How does a binder grip a surface that mixes oily side chains with charged ones? Covering the first sheds water favorably, while covering the second carries a cost unless they find partners. The target, a polyhydroxyalkanoic acid system family protein from Bdellovibrionota, poses this problem at a largely helical site. All structures and outcomes here are predicted, with no binding measurements behind them.

Target: MATYKRSIPIPGKTSAEIYDRISKAISKFQENDSGKFGKFDITTDAASKSVKLESSHVTADLQCMDGEVQLAGKLSFLASAFKSKIDSGINDWVAKAFQS

Starting nanobody: DVQLVESGGGLVQPGGSLRLSCAASGRTISNNTMGWFRQAPGKEREFVVAILNGVVARDAVSLEGRFTISRDNAKNTVYLQINSLRPEDTAVYYCASDNPGSWGLGVTPEAYDYWGQGTLVTVSS

Structure prediction before any mutation:
């Protein structure tokens, strides 16, 4: 498994506001996009403001903090070949999650 | 907007080799994820190999490295070289392409937007 990390700034928002938006974006991801990545087990923890996503090819932990989301994950060798798609897709997904 | 046509399938003996072609038309595929899948009778479509920007995704353990993808951008074509053919390789082989702006893992069929009609490979005694 290859390590994948991102720190994504969300200026002007608290961790609680970010978690609320991320939680909604995760639900939409499950409905619209998760099949493109295989089946995910998704666990949210409102107290810690974190989300864990697990599949056979990808694991990801999102930690919502004041002004940012920290993403730490692992990619299988198969999934790592698609890292450029994952990078740009995360950028677009986060942008959509925080647009009005 | 992209049409994909597979060719090169046929009847081969175990231990033989075969090269499949996937000719694309409508748009260039040089920036697309291109993948090969196969479907044996009564089974689900199975990932074989894919290529994106020169990086190849293959499961070397389960397929033992017998499947090699290559791309010829001048001919707008991808190839699948199948070596050391076995009876369990008998299937319809499909070529697939995504869109450059889409996202997903090219190991899943749902990540692909365009599919060819398939070419049959039969490996028999």
């Amino acid at each position: 498994m290859a390590t994948y990390k991102r720190s994504i700034p969300i200026p002007g928002k608290t961790s609680a506001e970010i978690y609320d938006r991320i939680s909604k974006a995760i639900s939409k991801f499950q409905e619209n996009d998760s099949g493109k990545f295989g089946k995910f087990d998704i666990t949210t923890d409102a107290a810690s403001k974190s989300v864990k996503l697990e599949s056979s090819h990808v694991t990801a932990d999102l930690q919502c903090m004041d002004g940012e989301v920290q993403l730490a994950g692992k990619l299988s060798f198969l999934a790592s070949a698609f890292k450029s798609k994952i990078d740009s897709g995360i950028n677009d997904w986060v942008a959509k999650a925080f647009q009005s | 907007d992209v049409q994909l046509v597979e060719s090169g399938g046929g009847l081969v003996q175990p231990g033989g080799s075969l090269r499949l072609s996937c000719a694309a038309s409508g748009r260039t595929i040089s920036n697309n994820t291109m993948g090969w899948f196969r479907q044996a009778p009564g089974k689900e479509r199975e990932f074989v190999v894919a290529i994106l920007n020169g990086v190849v995704a293959r499961d070397a353990v389960s397929l033992e490295g017998r499947f090699t993808i290559s791309r010829d951008n001048a001919k707008n074509t991808v190839y699948l070289q199948i070596n050391s053919l076995r009876p369990e390789d008998t299937a319809v082989y499909y070529c697939a392409s995504d869109n450059p702006g889409s996202w997903g893992l090219g190991v899943t069929p749902e990540a692909y937007d365009y599919w060819g009609q398939g070419t049959l490979v039969t490996v028999s005694s």

Numbering runs sequentially along each chain, without an antibody scheme. Every mutation is in the nanobody, and each variant is compared with the template, the best design so far.

## Ala50Asp

What is the expected outcome of alanine 50 to aspartate, in CDR2?

Result: Binding is predicted to be much weaker. Ala50 only grazes the target's Phe82, and the variant has no reliable docked model. A larger, charged group may fit poorly beside that ring.

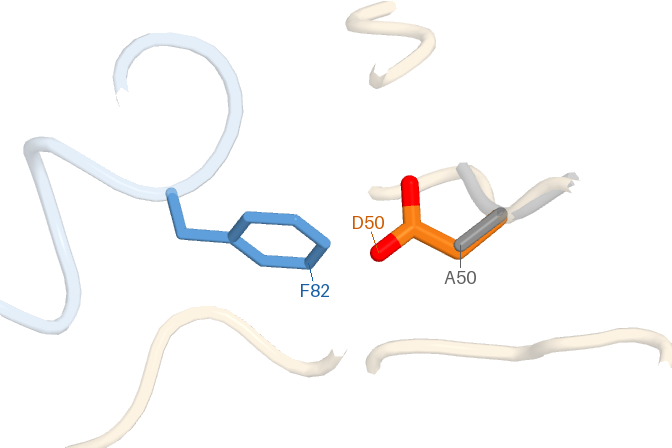
Ala50Asp overlaid on the template's pose near Phe82, with the old side chain gray, the new one orange and target residues blue. The close-ups each come from a single predicted structure, whose polar contacts are dashed; the text follows the consensus of the predictions, so the two can differ.

## Asp98Asn

Quick check on aspartate 98 to asparagine, in CDR3: gain, loss, or wash?

Result: A large predicted loss. Asp98 forms a salt bridge with the target's Lys85. Asparagine keeps the shape without the charge and yields no convincing complex, suggesting that the charge pairing matters.

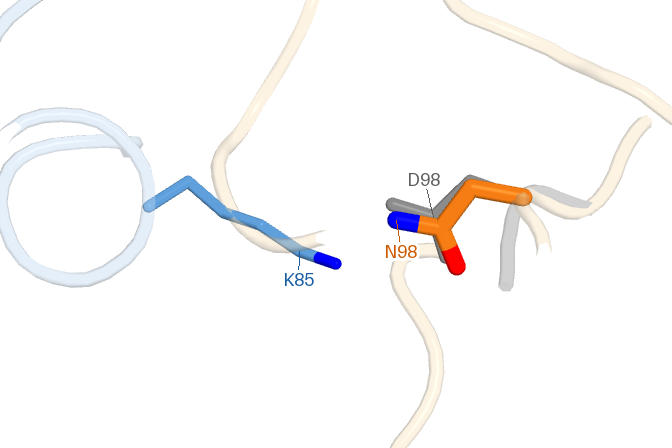
Asp98Asn overlaid on the template's pose, with target Lys85.

## Thr33Asn

Should I expect threonine 33 to asparagine, in CDR1, to boost binding?

Result: No, expect a steep decline. Thr33 rests against the target's Phe82, whereas the variant's placement is uncertain. A polar amide probably covers the ring less well than threonine's methyl-bearing branch.

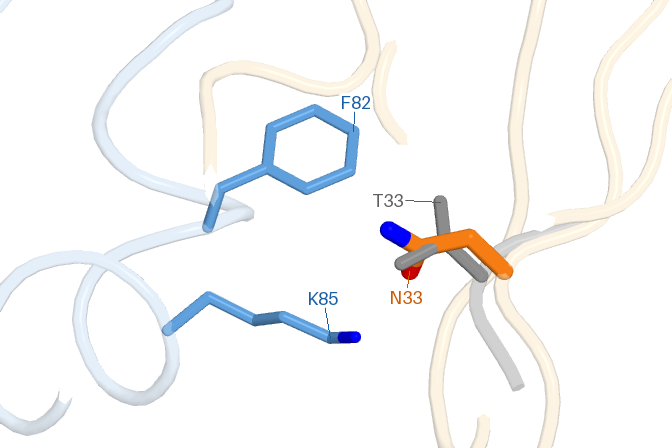
Thr33Asn with target Phe82 and Lys85.

## Asp59Ser

What is the expected effect of aspartate 59 to serine, in CDR2?

Result: Predicted binding stays about the same. Asp59 lies against the target's Leu78, which the shorter serine merely brushes. That contact apparently contributes little, and the template keeps aspartate.

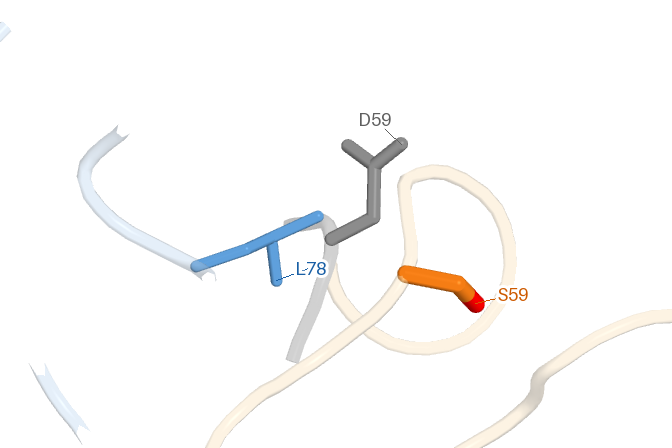
Asp59Ser with target Leu78.

## Trp103Gln

Is tryptophan 103 to glutamine, in CDR3, a gain, loss, or wash?

Result: A heavy predicted loss. Trp103 nestles among the target's Phe29, Phe37, Gly89, Ile90 and Trp93. Glutamine gives no dependable pose, plausibly because a slim, polar chain cannot fill this oily pocket.

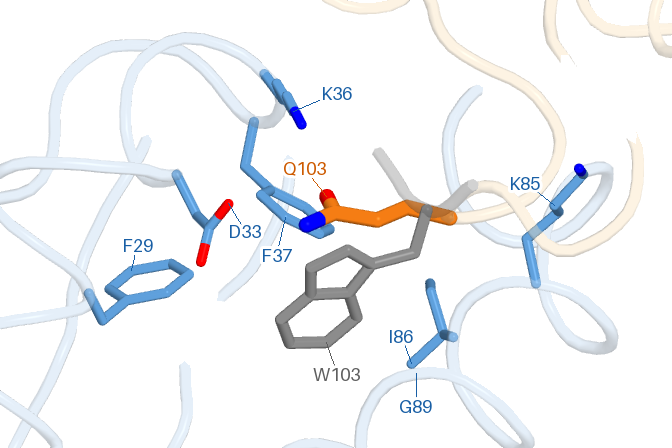
Trp103Gln overlaid on the template's pose, with target residues including Phe29, Phe37 and Gly89.

## Pro100Ser

Should I expect proline 100 to serine, in CDR3, to strengthen binding?

Result: No, a sharp drop is predicted. Pro100's backbone hydrogen-bonds to the target's Lys85, and the variant cannot be placed with confidence. Serine has the same backbone carbonyl, so the cause may be the loss of proline's rigidity.

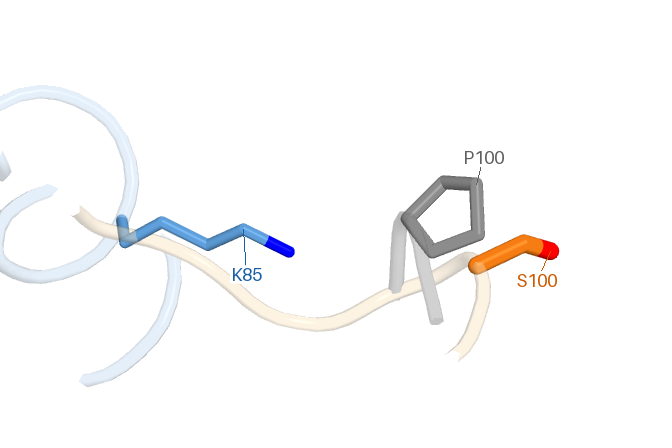
Pro100Ser overlaid on the template's pose, with target Lys85.

## Gly104Tyr

What outcome is expected from glycine 104 to tyrosine, in CDR3?

Result: Predicted binding is greatly diminished. Gly104 skims the target's Lys36, Phe37, Phe82 and Lys85, while tyrosine leaves the docking unresolved. The ring may lack room, or the loop may need a bend that glycine allows.

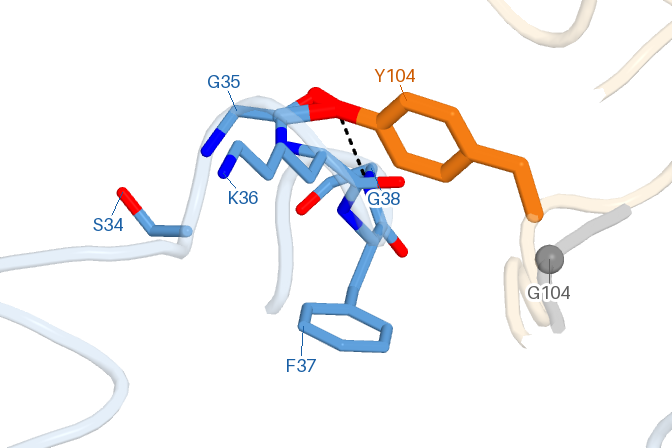
Gly104Tyr with target residues Ser34 through Gly38.

## Trp103Tyr

Gain, loss, or wash for tryptophan 103 to tyrosine?

Result: A large predicted loss. No trustworthy pose replaces tryptophan's fit against the target's Phe29, Phe37 and neighbors. Aromatic character alone seems insufficient: tyrosine, like glutamine, offers less nonpolar surface than the double ring.

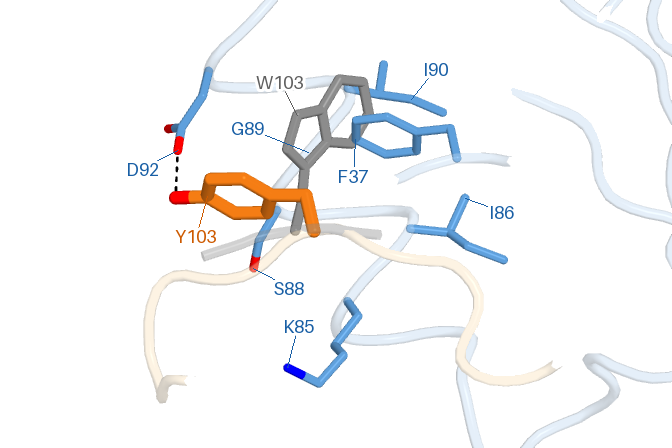
Trp103Tyr with target residues including Phe37, Ile86 and Ile90.

## Ala50Arg

Should I expect a boost from alanine 50 to arginine?

Result: No, expect a major decline. Alanine's light touch on the target's Phe82 gives way to an uncertain complex. Both charges fare badly here, which could reflect crowding, the cost of burying charge, or both.

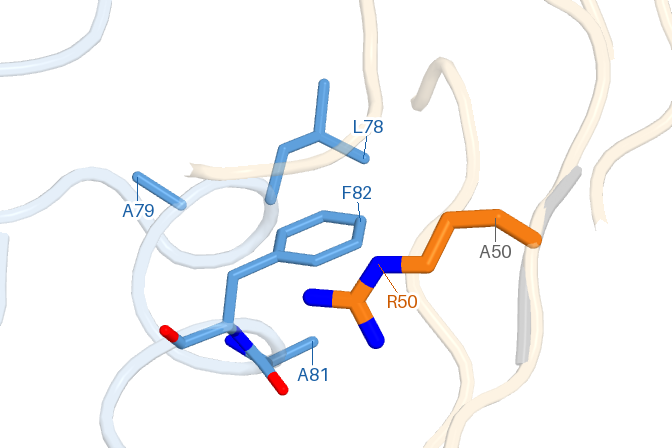
Ala50Arg overlaid on the template's pose, with target Leu78, Ala79, Ala81 and Phe82.

## Leu105Arg

What is the expected outcome of leucine 105 to arginine, in CDR3?

Result: Binding is predicted to be far weaker. Leu105 tucks against the target's Phe37, His57, Ala79, Phe82 and Ile86, and makes a backbone-to-backbone hydrogen bond with Lys36. Arginine gives no credible pose, presumably because its long, charged chain suits this mostly nonpolar hollow poorly.

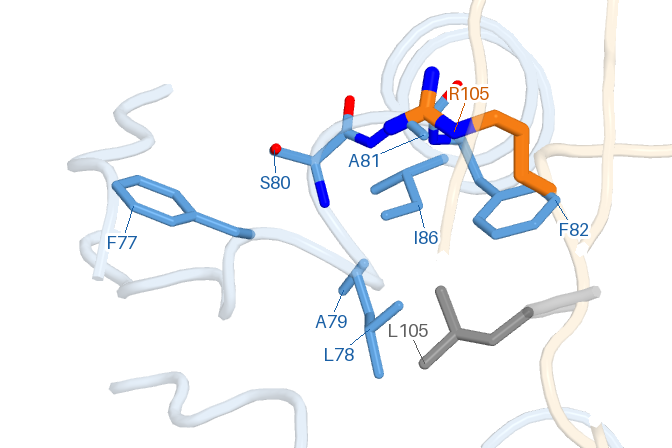
Leu105Arg overlaid on the template's pose, with target residues including Ala79, Phe82 and Ile86.

## Ser102Asp

Quick check on serine 102 to aspartate, in CDR3: gain, loss, or wash?

Result: A severe predicted loss. Ser102 hydrogen-bonds to the target's Lys85 through its backbone, and the variant has no reliable pose. An acid near lysine sounds attractive, and the contacts leave this loss unexplained.

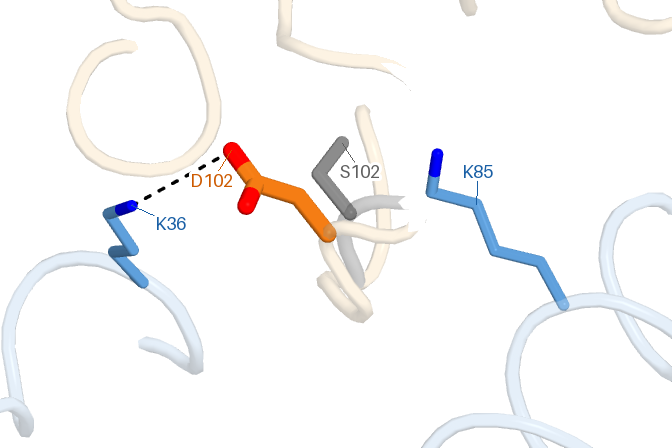
Ser102Asp with target Lys36 and Lys85.

## Thr33Ile

Should I expect threonine 33 to isoleucine to boost binding?

Result: Yes, a boost is predicted. Isoleucine keeps threonine's contact with the target's Phe82 and also reaches Lys85. Its branched hydrocarbon probably suits both the ring and lysine's nonpolar stem, consistent with polar asparagine faring poorly. Ile33 joins the template.

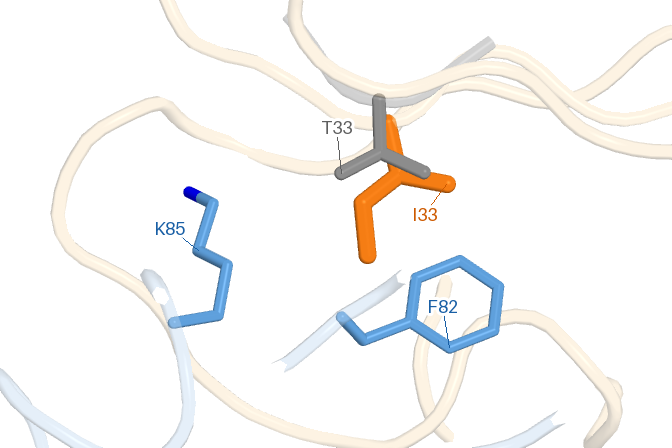
Thr33Ile with target Phe82 and Lys85.

## Val107Ile

What is the expected effect of valine 107 to isoleucine, in CDR3?

Result: Binding is predicted to improve. Val107 meets the target's His57 and Leu78, and isoleucine retains both while extending to Phe82. The extra carbon may fill a small gap. Ile107 is carried forward alongside Ile33.

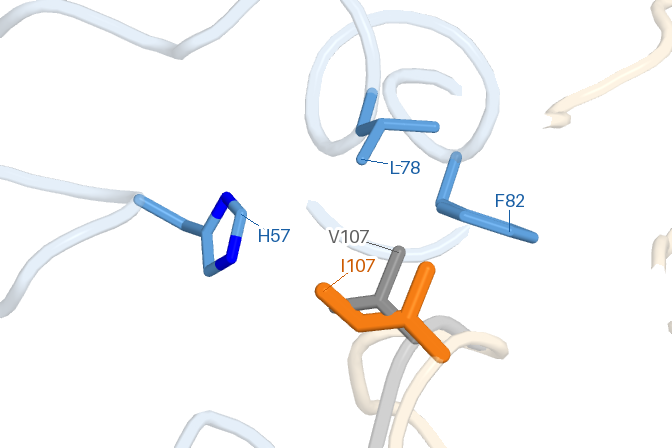
Val107Ile with target His57, Leu78 and Phe82.

## Gly104Tyr with Ile33 and Ile107

On this updated template, is glycine 104 to tyrosine a gain, loss, or wash?

Result: Again a large predicted loss. Glycine sits just within reach of the target's Lys36, Phe37 and Phe82, and tyrosine still yields no convincing complex. The isoleucines apparently do not ease the constraint here.

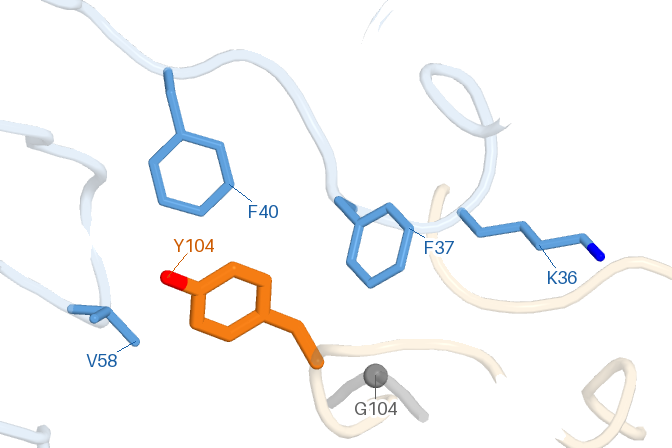
Gly104Tyr with target Lys36, Phe37, Phe40 and Val58.

## Thr108Tyr

Should I expect threonine 108 to tyrosine, in CDR3, to strengthen binding?

Result: Yes, a large boost is predicted. Thr108 hydrogen-bonds to the backbone of the target's Lys36. Tyrosine trades that bond for packing against Phe37, Gly38 and His57, and the broader contact plausibly outweighs it. Meanwhile, the nanobody's Trp103 gains contact with Lys85 and its Leu105 leaves His57. Tyr108 enters the template.

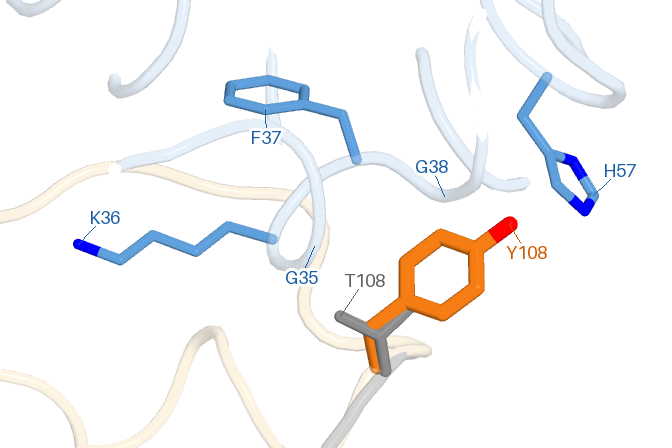
Thr108Tyr with target residues Gly35 through Gly38 and His57.

## Ala50Trp

What is the expected outcome of alanine 50 to tryptophan?

Result: Predicted binding is much weaker. Ala50 now sits snugly on the target's Phe82, and tryptophan touches both Phe82 and Ala81. However, the nanobody's Val55 loses Ala81, its Ala57 loses Phe82, and its Trp103 swaps Lys85 for Ile86. The bulky ring seems to displace its neighbors. With aspartate and arginine also faring badly, limited space is the simplest reading, and alanine stays.

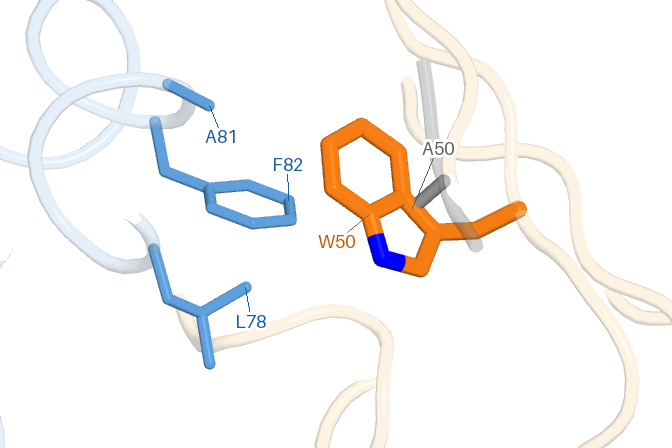
Ala50Trp with target Leu78, Ala81 and Phe82.

## What does this target want from a binder?

The best design carries Ile33, Ile107 and Tyr108. It has a confidently modelled interface and is predicted to bind far better than the starting nanobody.

Final nanobody: DVQLVESGGGLVQPGGSLRLSCAASGRTISNNIMGWFRQAPGKEREFVVAILNGVVARDAVSLEGRFTISRDNAKNTVYLQINSLRPEDTAVYYCASDNPGSWGLGIYPEAYDYWGQGTLVTVSS

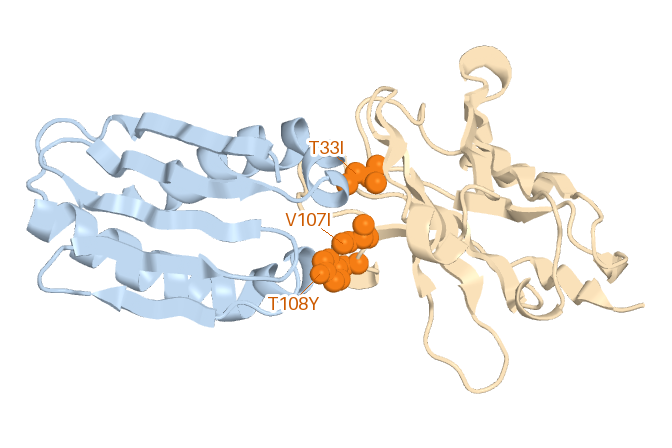
The final complex, with the target pale blue, the nanobody pale orange and mutated side chains as orange spheres.

The predictions favor nonpolar anchors in CDR3: tryptophan at 103 for the pocket lined by the target's Phe29, Phe37, Ile90 and Trp93, and leucine at 105 between Phe37 and Phe82. They also favor acidic Asp98 opposite the target's Lys85, supported by backbone hydrogen bonds from Asn99, Pro100 and Ser102.

Around that core, the models prefer branched hydrocarbon at 33, against the target's Phe82 and Lys85, and tyrosine at 108, against Phe37, Gly38 and His57. Isoleucine is preferred at 107, although only its His57 contact persists in the final model. Position 59 tolerates serine.

The predictions argue against enlarging Ala50 or Gly104, replacing Pro100, neutralizing Asp98, shrinking Trp103, putting a polar amide at 33, or adding charge at 102 or 105. Extra nonpolar surface appears to help only where there is room for it.